A minibinder against a LUD domain protein from Melioribacter

The starting design is a 72-residue minibinder that sits on a LUD domain-containing protein from Melioribacter by means of a paired strand and an adjoining helix. All structures and outcomes here are computed, so every effect on binding is a prediction and none is a measurement.

Target sequence: MMKSKEELLKEFIGKAKAACANVISVAGDPSSIKTALQKITEGENEILVSNPGIIERSFFEQIFDDAKYLKNFDKGKLRNAKTGITPAVCGIASAGSVIVPISDDLTSYISMLVRNHIVILDGNKIVSRPRELFDEENIFLQGSYSIITGPSATADMGPLVRGVHGPGKLHIIVTEGL

Starting binder sequence: DKVSVKFFPDPDPKSPIHELFLNLPPDITAEEMEELIREFKKDMKKYSGIHGPELADMLVLFRLILRRLRSQ

Structure prediction before any mutation:
């Protein structure tokens, strides 16, 4: 018998929190997502945002309509941003992992080099285990992906070094749709 | 693009992985998938000598992909 979406979501949240990610659940409307983002990013003036084809364009624009959201890859300016936002294609409940497509440079930079990474995950897009990503008709993960399980565990190396090997903080906003 | 899997290492030996980069181009061959599996197993041993349940299940995923490629 297959696990219900509610069971998968509960397991995912528990495992992601155990991996030291900050996880919140929100309703899937733009206003609810904006409220969560505003709380997490309070006081920040420049926030990187990428959308590698996951969030529908008009929905994305309703959420990220503030000038503080930097949506373009500019190598000279990216090093100063502390926070970056990416969507995930899905989550893996067994480990609390999120899968982020990284086929563009901005998303790759965010997933690897920012101090605070915020992942927007559709709560309906959670599989139980990695093997369930297999699809006999299509290879689900064709392309380039980052599979992220919690923030970097290098806190003992200090705040700046913590972000060098991956984000020092990971926030996962689980939504009721994207 | 080259078939690859790459661990982004976490210096904490208790952390199994922080980040796993995976590149599977649409024209991947069975031979390339075999090499990916060999490198993945080598990298798992290099970092911790442990195979967490998630990493073990990733091997199952990769072997399922290989089986599909061989059946073409």
């Amino acid at each position: 018998m297959m696990k219900s979406k509610e069971e998968l979501l509960k397991e995912f949240i528990g495992k992601a929190k155990a991996a030291c990610a900050n996880v919140i659940s929100v309703a899937g409307d733009p206003s609810s997502i904006k409220t969560a983002l505003q709380k997490i990013t309070e006081g920040e003036n420049e926030i990187l945002v990428s959308n590698p084809g996951i969030i529908e364009r008009s929905f994305f624009e309703q959420i990220f309509d503030d000038a503080k959201y930097l949506k373009n890859f500019d190598k000279g300016k990216l090093r100063n941003a502390k926070t970056g936002i990416t969507p995930a294609v899905c989550g893996i409940a067994s480990a609390g992992s999120v899968i982020v497509p990284i086929s563009d440079d901005l998303t790759s930079y965010i997933s690897m080099l920012v101090r605070n990474h915020i992942v927007i995950l559709d709560g309906n897009k959670i599989v139980s285990r990695p093997r369930e990503l297999f699809d006999e008709e299509n290879i689900f993960l064709q392309g380039s992906y980052s599979i992220i399980t919690g923030p970097s565990a290098t806190a003992d190396m200090g705040p700046l070094v913590r972000g060098v090997h991956g984000p020092g903080k990971l926030h996962i906003i689980v939504t009721e749709g994207l | 693009d080259k078939v690859s899997v790459k661990f982004f290492p976490d210096p904490d030996p208790k952390s199994p992985i922080h980040e796993l980069f995976l590149n599977l181009p649409p024209d991947i061959t069975a031979e390339e998938m075999e090499e990916l599996i060999r490198e993945f197993k080598k990298d798992m041993k290099k970092y911790s000598g442990i195979h967490g349940p998630e990493l073990a299940d990733m091997l199952v995923l990769f072997r399922l992909i290989l089986r599909r490629l061989r059946s073409q």

The binder's second strand and the loop after it run alongside the target's strand. Binder residues His18, Leu20, Leu22 and Leu24 form backbone hydrogen bonds with target residues Thr149, Ile147, Tyr145 and Gly143, respectively. Nearby, the binder's Phe8 and Phe21 rest against the target's Met112.

The binder's second helix covers a neighboring patch. Its Asp57 forms salt bridges with the target's Arg129 and Arg131, while its Leu61, Leu64, Ile65 and Arg68 gather around the target's Phe134. Each variant below is made from the best design so far, and every replacement is in the binder.

1. The E54L+D57W variant is probably a far weaker binder than the starting design. In that design, the helix residue Glu54 touches the target's Ala95, and Asp57 pairs with the target's two arginines and accepts a backbone hydrogen bond from Arg131. The variant cannot be placed on the target with confidence, so its contacts are unknown. Exchanging a small carboxylate for a bulky indole would forfeit the salt bridges, a plausible cause, although the two replacements are not tested separately.

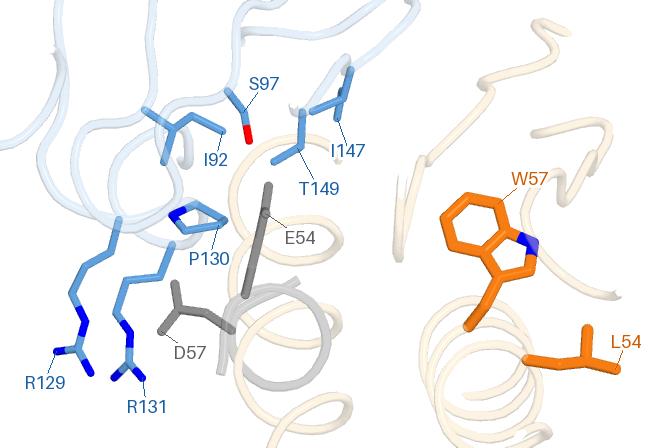
E54L+D57W is laid onto the earlier design's pose near target Arg129, Pro130 and Arg131, with old side chains in gray, new ones in orange and target residues in blue. These views use one predicted model apiece and draw its polar contacts as dashes; a bond that most other predictions lack is treated as absent in the text.

2. Predicted binding with H18G+L64M worsens. His18, on the pairing strand, lies against the target's Pro151 and Ser152 and hydrogen bonds to the backbone of that loop. Glycine has no side chain and keeps only the backbone bond to Thr149. On the helix, Met64 touches the target's Phe134 as leucine did. The pose also shifts, perhaps because the grip on the loop is lost, and the starting design stays in place.

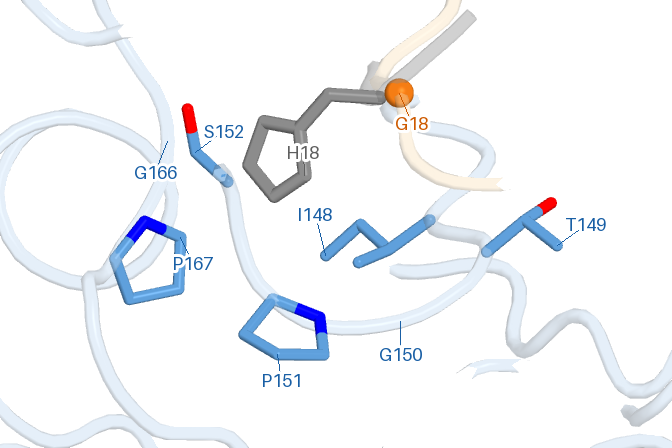
H18G is shown with target Thr149, Gly150, Pro151 and Ser152.

3. Against the target, the L64F variant is predicted to perform worse than the starting design. Both the old and the new side chain meet the target's Phe134, so the ring finds no additional partner. The binder's Pro26 gains a contact with the target's Gln142, but Arg68, one helical turn from the replacement, loses its hydrogen bond to the backbone of target Glu136. A rigid ring may sit less comfortably here than an aliphatic chain.

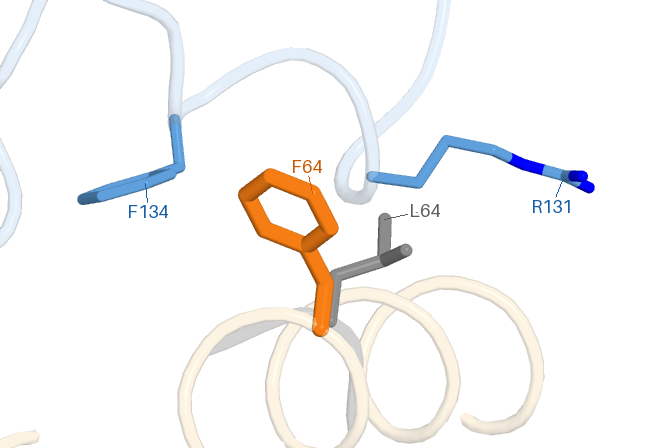
L64F is shown with target Arg131 and Phe134.

4. Owing to L20I, the modeled complex strengthens, and this variant becomes the best design so far. The strand residue keeps its backbone bond to the target's Ile147 but loses its side-chain contact there, and the binder's Phe21 moves off the target's Ile102. These contacts do not explain the gain. One possibility is that isoleucine, which branches at the beta carbon and favors extended backbones, steadies the pairing strand.

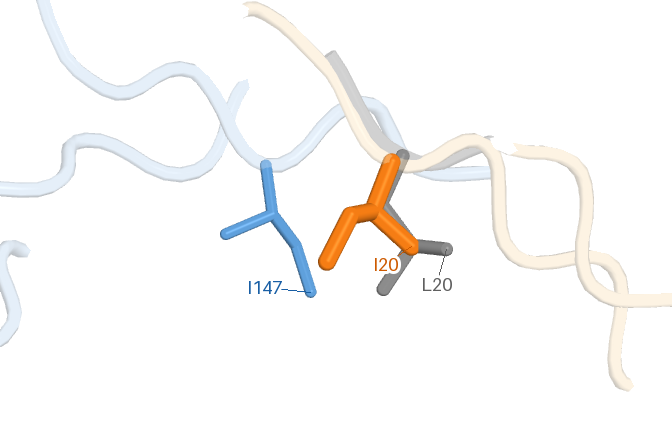
L20I is shown with target Ile147.

5. With L64M, the binder is expected to hold the target about as well as before. Methionine rests against the target's Phe134 just as leucine does, and this side of the helix seems to accept either aliphatic chain. The replacement is not kept.

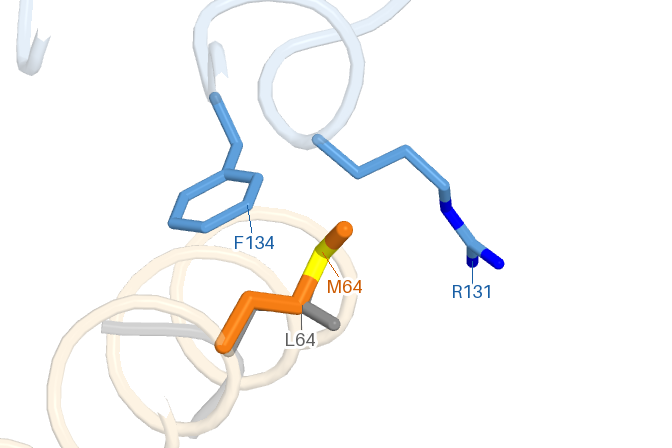
L64M is shown with target Arg131 and Phe134.

6. Carrying L61F, the modeled complex appears about as stable as that of the best design so far. Leu61, on the helix, touches the target's Pro130, Leu133 and Phe134, whereas phenylalanine gives up Pro130 and reaches Leu141. The binder's Leu24 loses its own contact with Leu141, and Phe21 regains the target's Ile102. The result looks like an even exchange of hydrophobic contacts, and Leu61 stays.

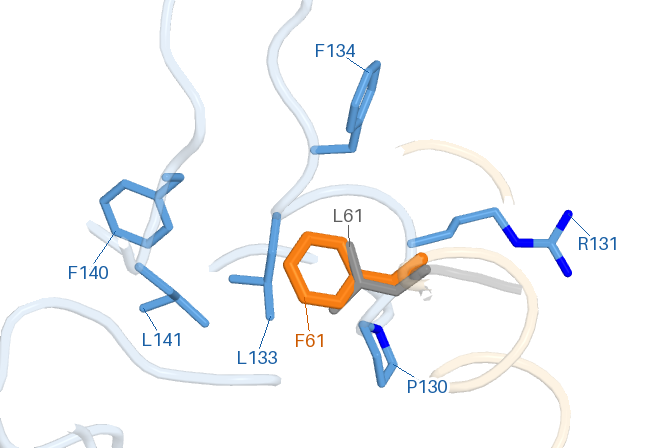
L61F is shown with target Pro130, Leu133, Phe134 and Leu141.

7. Versus the best design so far, which now contains Ile20, the H18G+L64M variant is probably the stronger binder, and both replacements are carried forward. Gly18 again gives up histidine's contacts with the target loop and keeps the bond to Thr149. This time Met64 reaches the target's Arg131 as well as Phe134, and the binder's first strand settles in, with Phe8 against target Met112 and Gly163 and Pro9 against Ser152. A few contacts are lost, including the hydrogen bond from binder Glu19 to target Ser146.

Since L64M alone is neutral on this background, glycine probably contributes, perhaps by making room for the first strand. The same pair fares worse in variant 2, which has Leu20, so its value depends on the surrounding sequence.

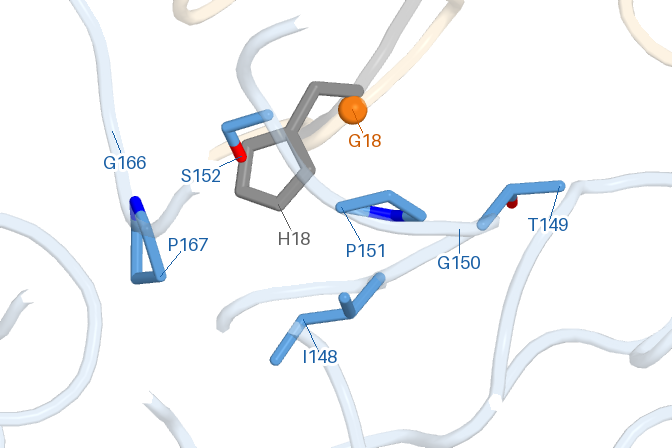
H18G is shown with target Thr149, Pro151, Ser152 and Gly166.

8. Binding with F8L+E19D is predicted to worsen. Phe8, on the first strand, spreads across the target's Met112 and the stretch from Gly163 to Gly166, whereas leucine makes no lasting contact. On the second strand, the shorter Asp19 keeps the target's Ile148 but no longer reaches Ser111. The binder's Pro9 and Met58 also lose contacts. Both replacements shorten a side chain, and either loss of reach could explain the decline, so neither is kept.

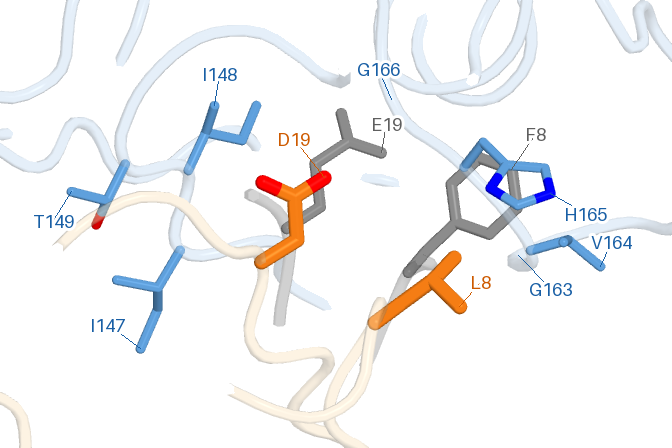
F8L+E19D is shown with target Ile148 and the stretch from Gly163 to Gly166.

9. The P9L+L24Q variant is predicted to perform far worse than the best design so far, and no reliable bound arrangement emerges for it. Before the change, Pro9 on the first strand touches the target's Ser152 and Met157. Leu24, in the loop after the pairing strand, leans on the target's Leu141 and bonds to the backbone of Gly143. Removing proline may loosen the local backbone, and glutamine puts a polar group in a hydrophobic spot. Either could be responsible, and both are dropped.

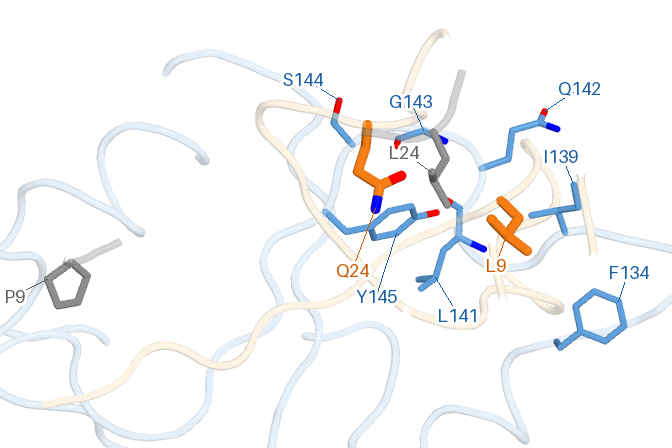
P9L+L24Q is laid onto the earlier design's pose, with target Leu141, Gln142 and Gly143 among the residues drawn.

10. With E19Y+E54M, the predicted strength of the complex stays about the same. Tyr19 keeps the contact with the target's Ile148 and hydrogen bonds to the backbone of Ser111, a residue that glutamate only touches. Met54 meets the target's Ala95 as Glu54 does. The pose shifts, bringing the binder's Pro16 and Ile17 onto target Ala19 and drawing Phe8 away from Met112, Gly163 and Val164. Gains and losses seem to cancel, and the variant is not adopted.

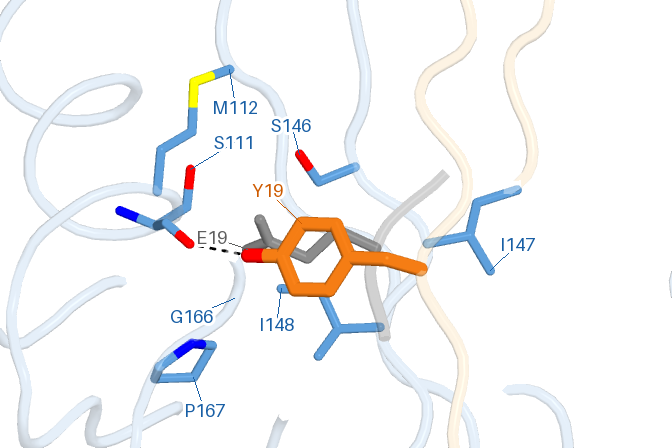
E19Y is shown with target Ser111, Met112, Ser146 and Ile148.

11. With G18H+M58F, the binder is expected to hold the target far more loosely. The restored histidine returns to the target's Pro151 and Ser152, while the binder's Pro9 loses Ser152 and Ile17 loses Thr149. On the helix, Phe58 touches the target's Pro130 and Ile147, the same partners as methionine. Histidine may displace its neighbors, or the rigid ring may fit poorly between the target's helix and strand. The variant cannot distinguish these causes, and Gly18 and Met58 stay.

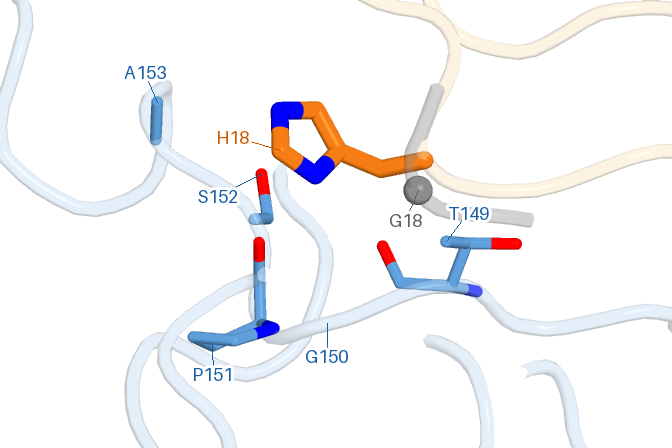
G18H is shown with target Thr149, Pro151, Ser152 and Ala153.

12. Carrying I17Q+P26L, the modeled complex appears less stable than that of the best design so far. The replacements lie in the loops flanking the pairing strand. Ile17 rests on the target's Thr149, whereas glutamine turns to Ala19 and hydrogen bonds to its backbone. Leu26 makes a fuller contact with the target's Gln142, which proline only grazes. The pose shifts, and the binder's Phe8 leaves target Met112, Val164 and His165. The new contacts apparently do not make up for the losses, and the pair is set aside.

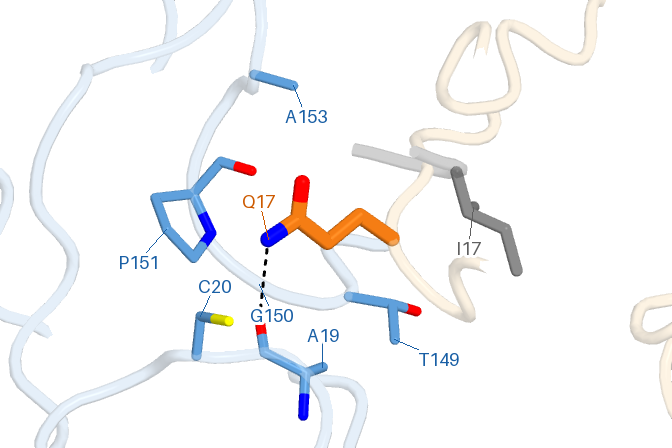
I17Q is shown with target Ala19, Cys20 and Thr149.

13. The L61Y variant is probably a far weaker binder than the best design so far. Leu61 here touches the target's Pro130, Arg131, Leu133 and Phe134. Tyrosine keeps only the last two and makes no hydrogen bond to the target. The binder's Asp57 improves its hold on the target's arginines, but Phe8 loses the stretch from Val164 to Gly166. Phenylalanine is tolerated on an earlier background, so an unpaired hydroxyl in hydrophobic surroundings may be the cost. The replacement is not kept.

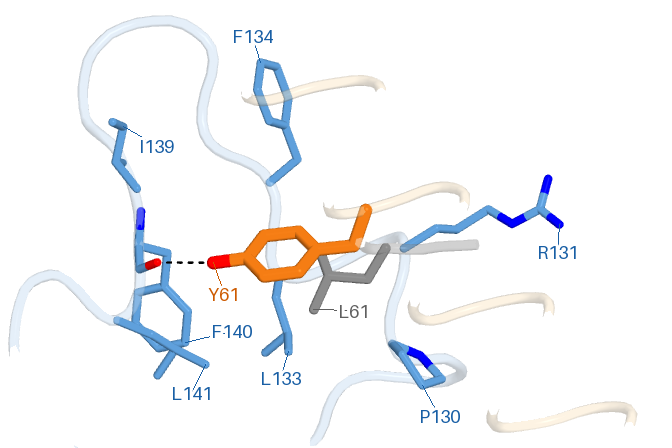
L61Y is shown with target Pro130, Arg131, Leu133 and Phe134.

14. Predicted binding with L22F worsens sharply. In the best design so far, this strand residue contributes only its backbone bond to the target's Tyr145. Phenylalanine keeps that bond and adds side-chain contacts with Leu141, Tyr145 and Ile147, and the binder's Asp57 gains contacts too. However, the binder's Phe8 loses target Met112 and Gly163, and Pro9 loses Ser152. The ring may act as a wedge that disturbs the fit elsewhere, so extra local contact need not help. Leu22 stays.

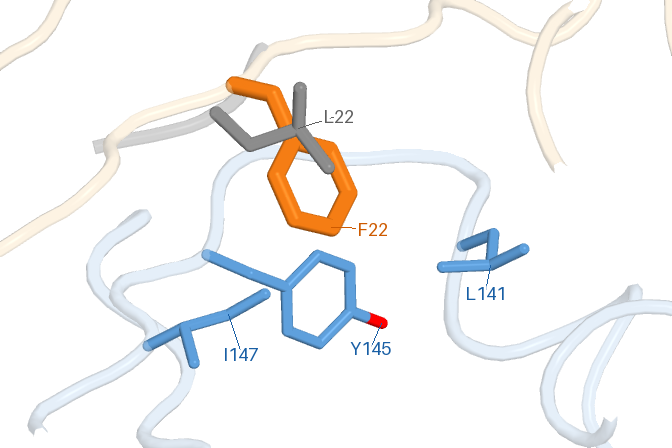
L22F is shown with target Leu141, Tyr145 and Ile147.

15. Against the target, the E54H+L61Y variant is predicted to perform better than the best design so far, and both replacements are adopted. His54 touches the target's Ala95 as glutamate does. Tyr61 again gives up Pro130 and Arg131 and keeps Leu133 and Phe134, but it now also reaches Phe140 and hydrogen bonds to the backbone of Leu141. The binder's Pro16 and Ile17 settle on target Ala19, with Ile17 also meeting Cys20, while Phe8 withdraws.

This variant differs from variant 13 only by E54H. Histidine may therefore allow a seating in which the tyrosine hydroxyl finds a partner, although its own contacts do not show how, and it is never tested alone.

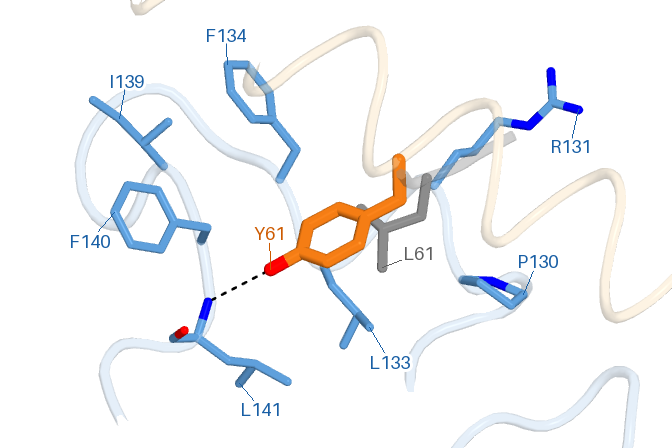
L61Y is shown with target Leu133, Phe134, Phe140 and Leu141.

The best design overall is variant 15, which carries H18G+L20I+E54H+L61Y+M64 in place of the starting residues, the last introduced as L64M. It is predicted to bind far better than the starting design, and its interface is modeled with confidence.

Final binder sequence: DKVSVKFFPDPDPKSPIGEIFLNLPPDITAEEMEELIREFKKDMKKYSGIHGPHLADMLVYFRMILRRLRSQ

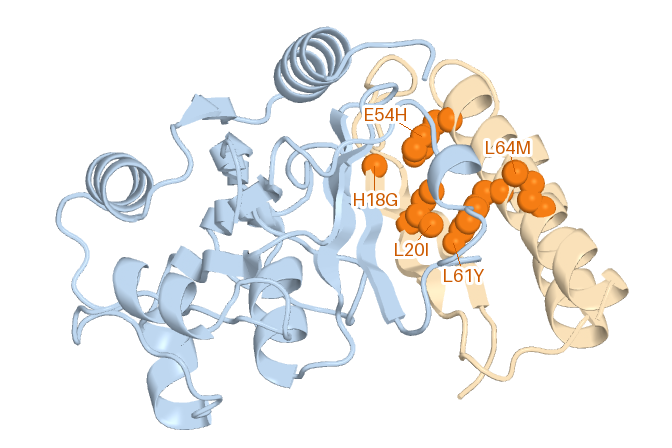
The final complex is shown with the target in pale blue, the binder in pale orange and the side chains that differ from the start as orange spheres.

On this target, the predictions favor a binder strand that pairs, backbone to backbone, with the target from Gly143 to Thr149. That strand does best with isoleucine at position 20 and, once that is present, glycine at 18. Leucine is preferred to phenylalanine at 22. The binder's Phe21 covers target Ile102 and Met112, Leu24 meets Phe140, and Ile17 lies against Ala19 and Cys20, so these positions appear suited to hydrophobic side chains.

On the binder's helix, the predictions favor keeping Asp57 opposite the target's Arg129 and Arg131, Met58 against Pro130 and Ile147, and aliphatic chains at 64 and 65 around Phe134. Position 61 accepts leucine or phenylalanine, while tyrosine is favored only together with His54, where its hydroxyl gains a backbone partner.

The predictions argue against phenylalanine at 22 or 64 and against tyrosine at 61 without His54. They also caution against large rings at 57 or 58 and glutamine at 17 or 24, though that evidence comes only from paired replacements. Because the same change can be predicted to help on one background and harm on another, each is best judged in the design that will carry it.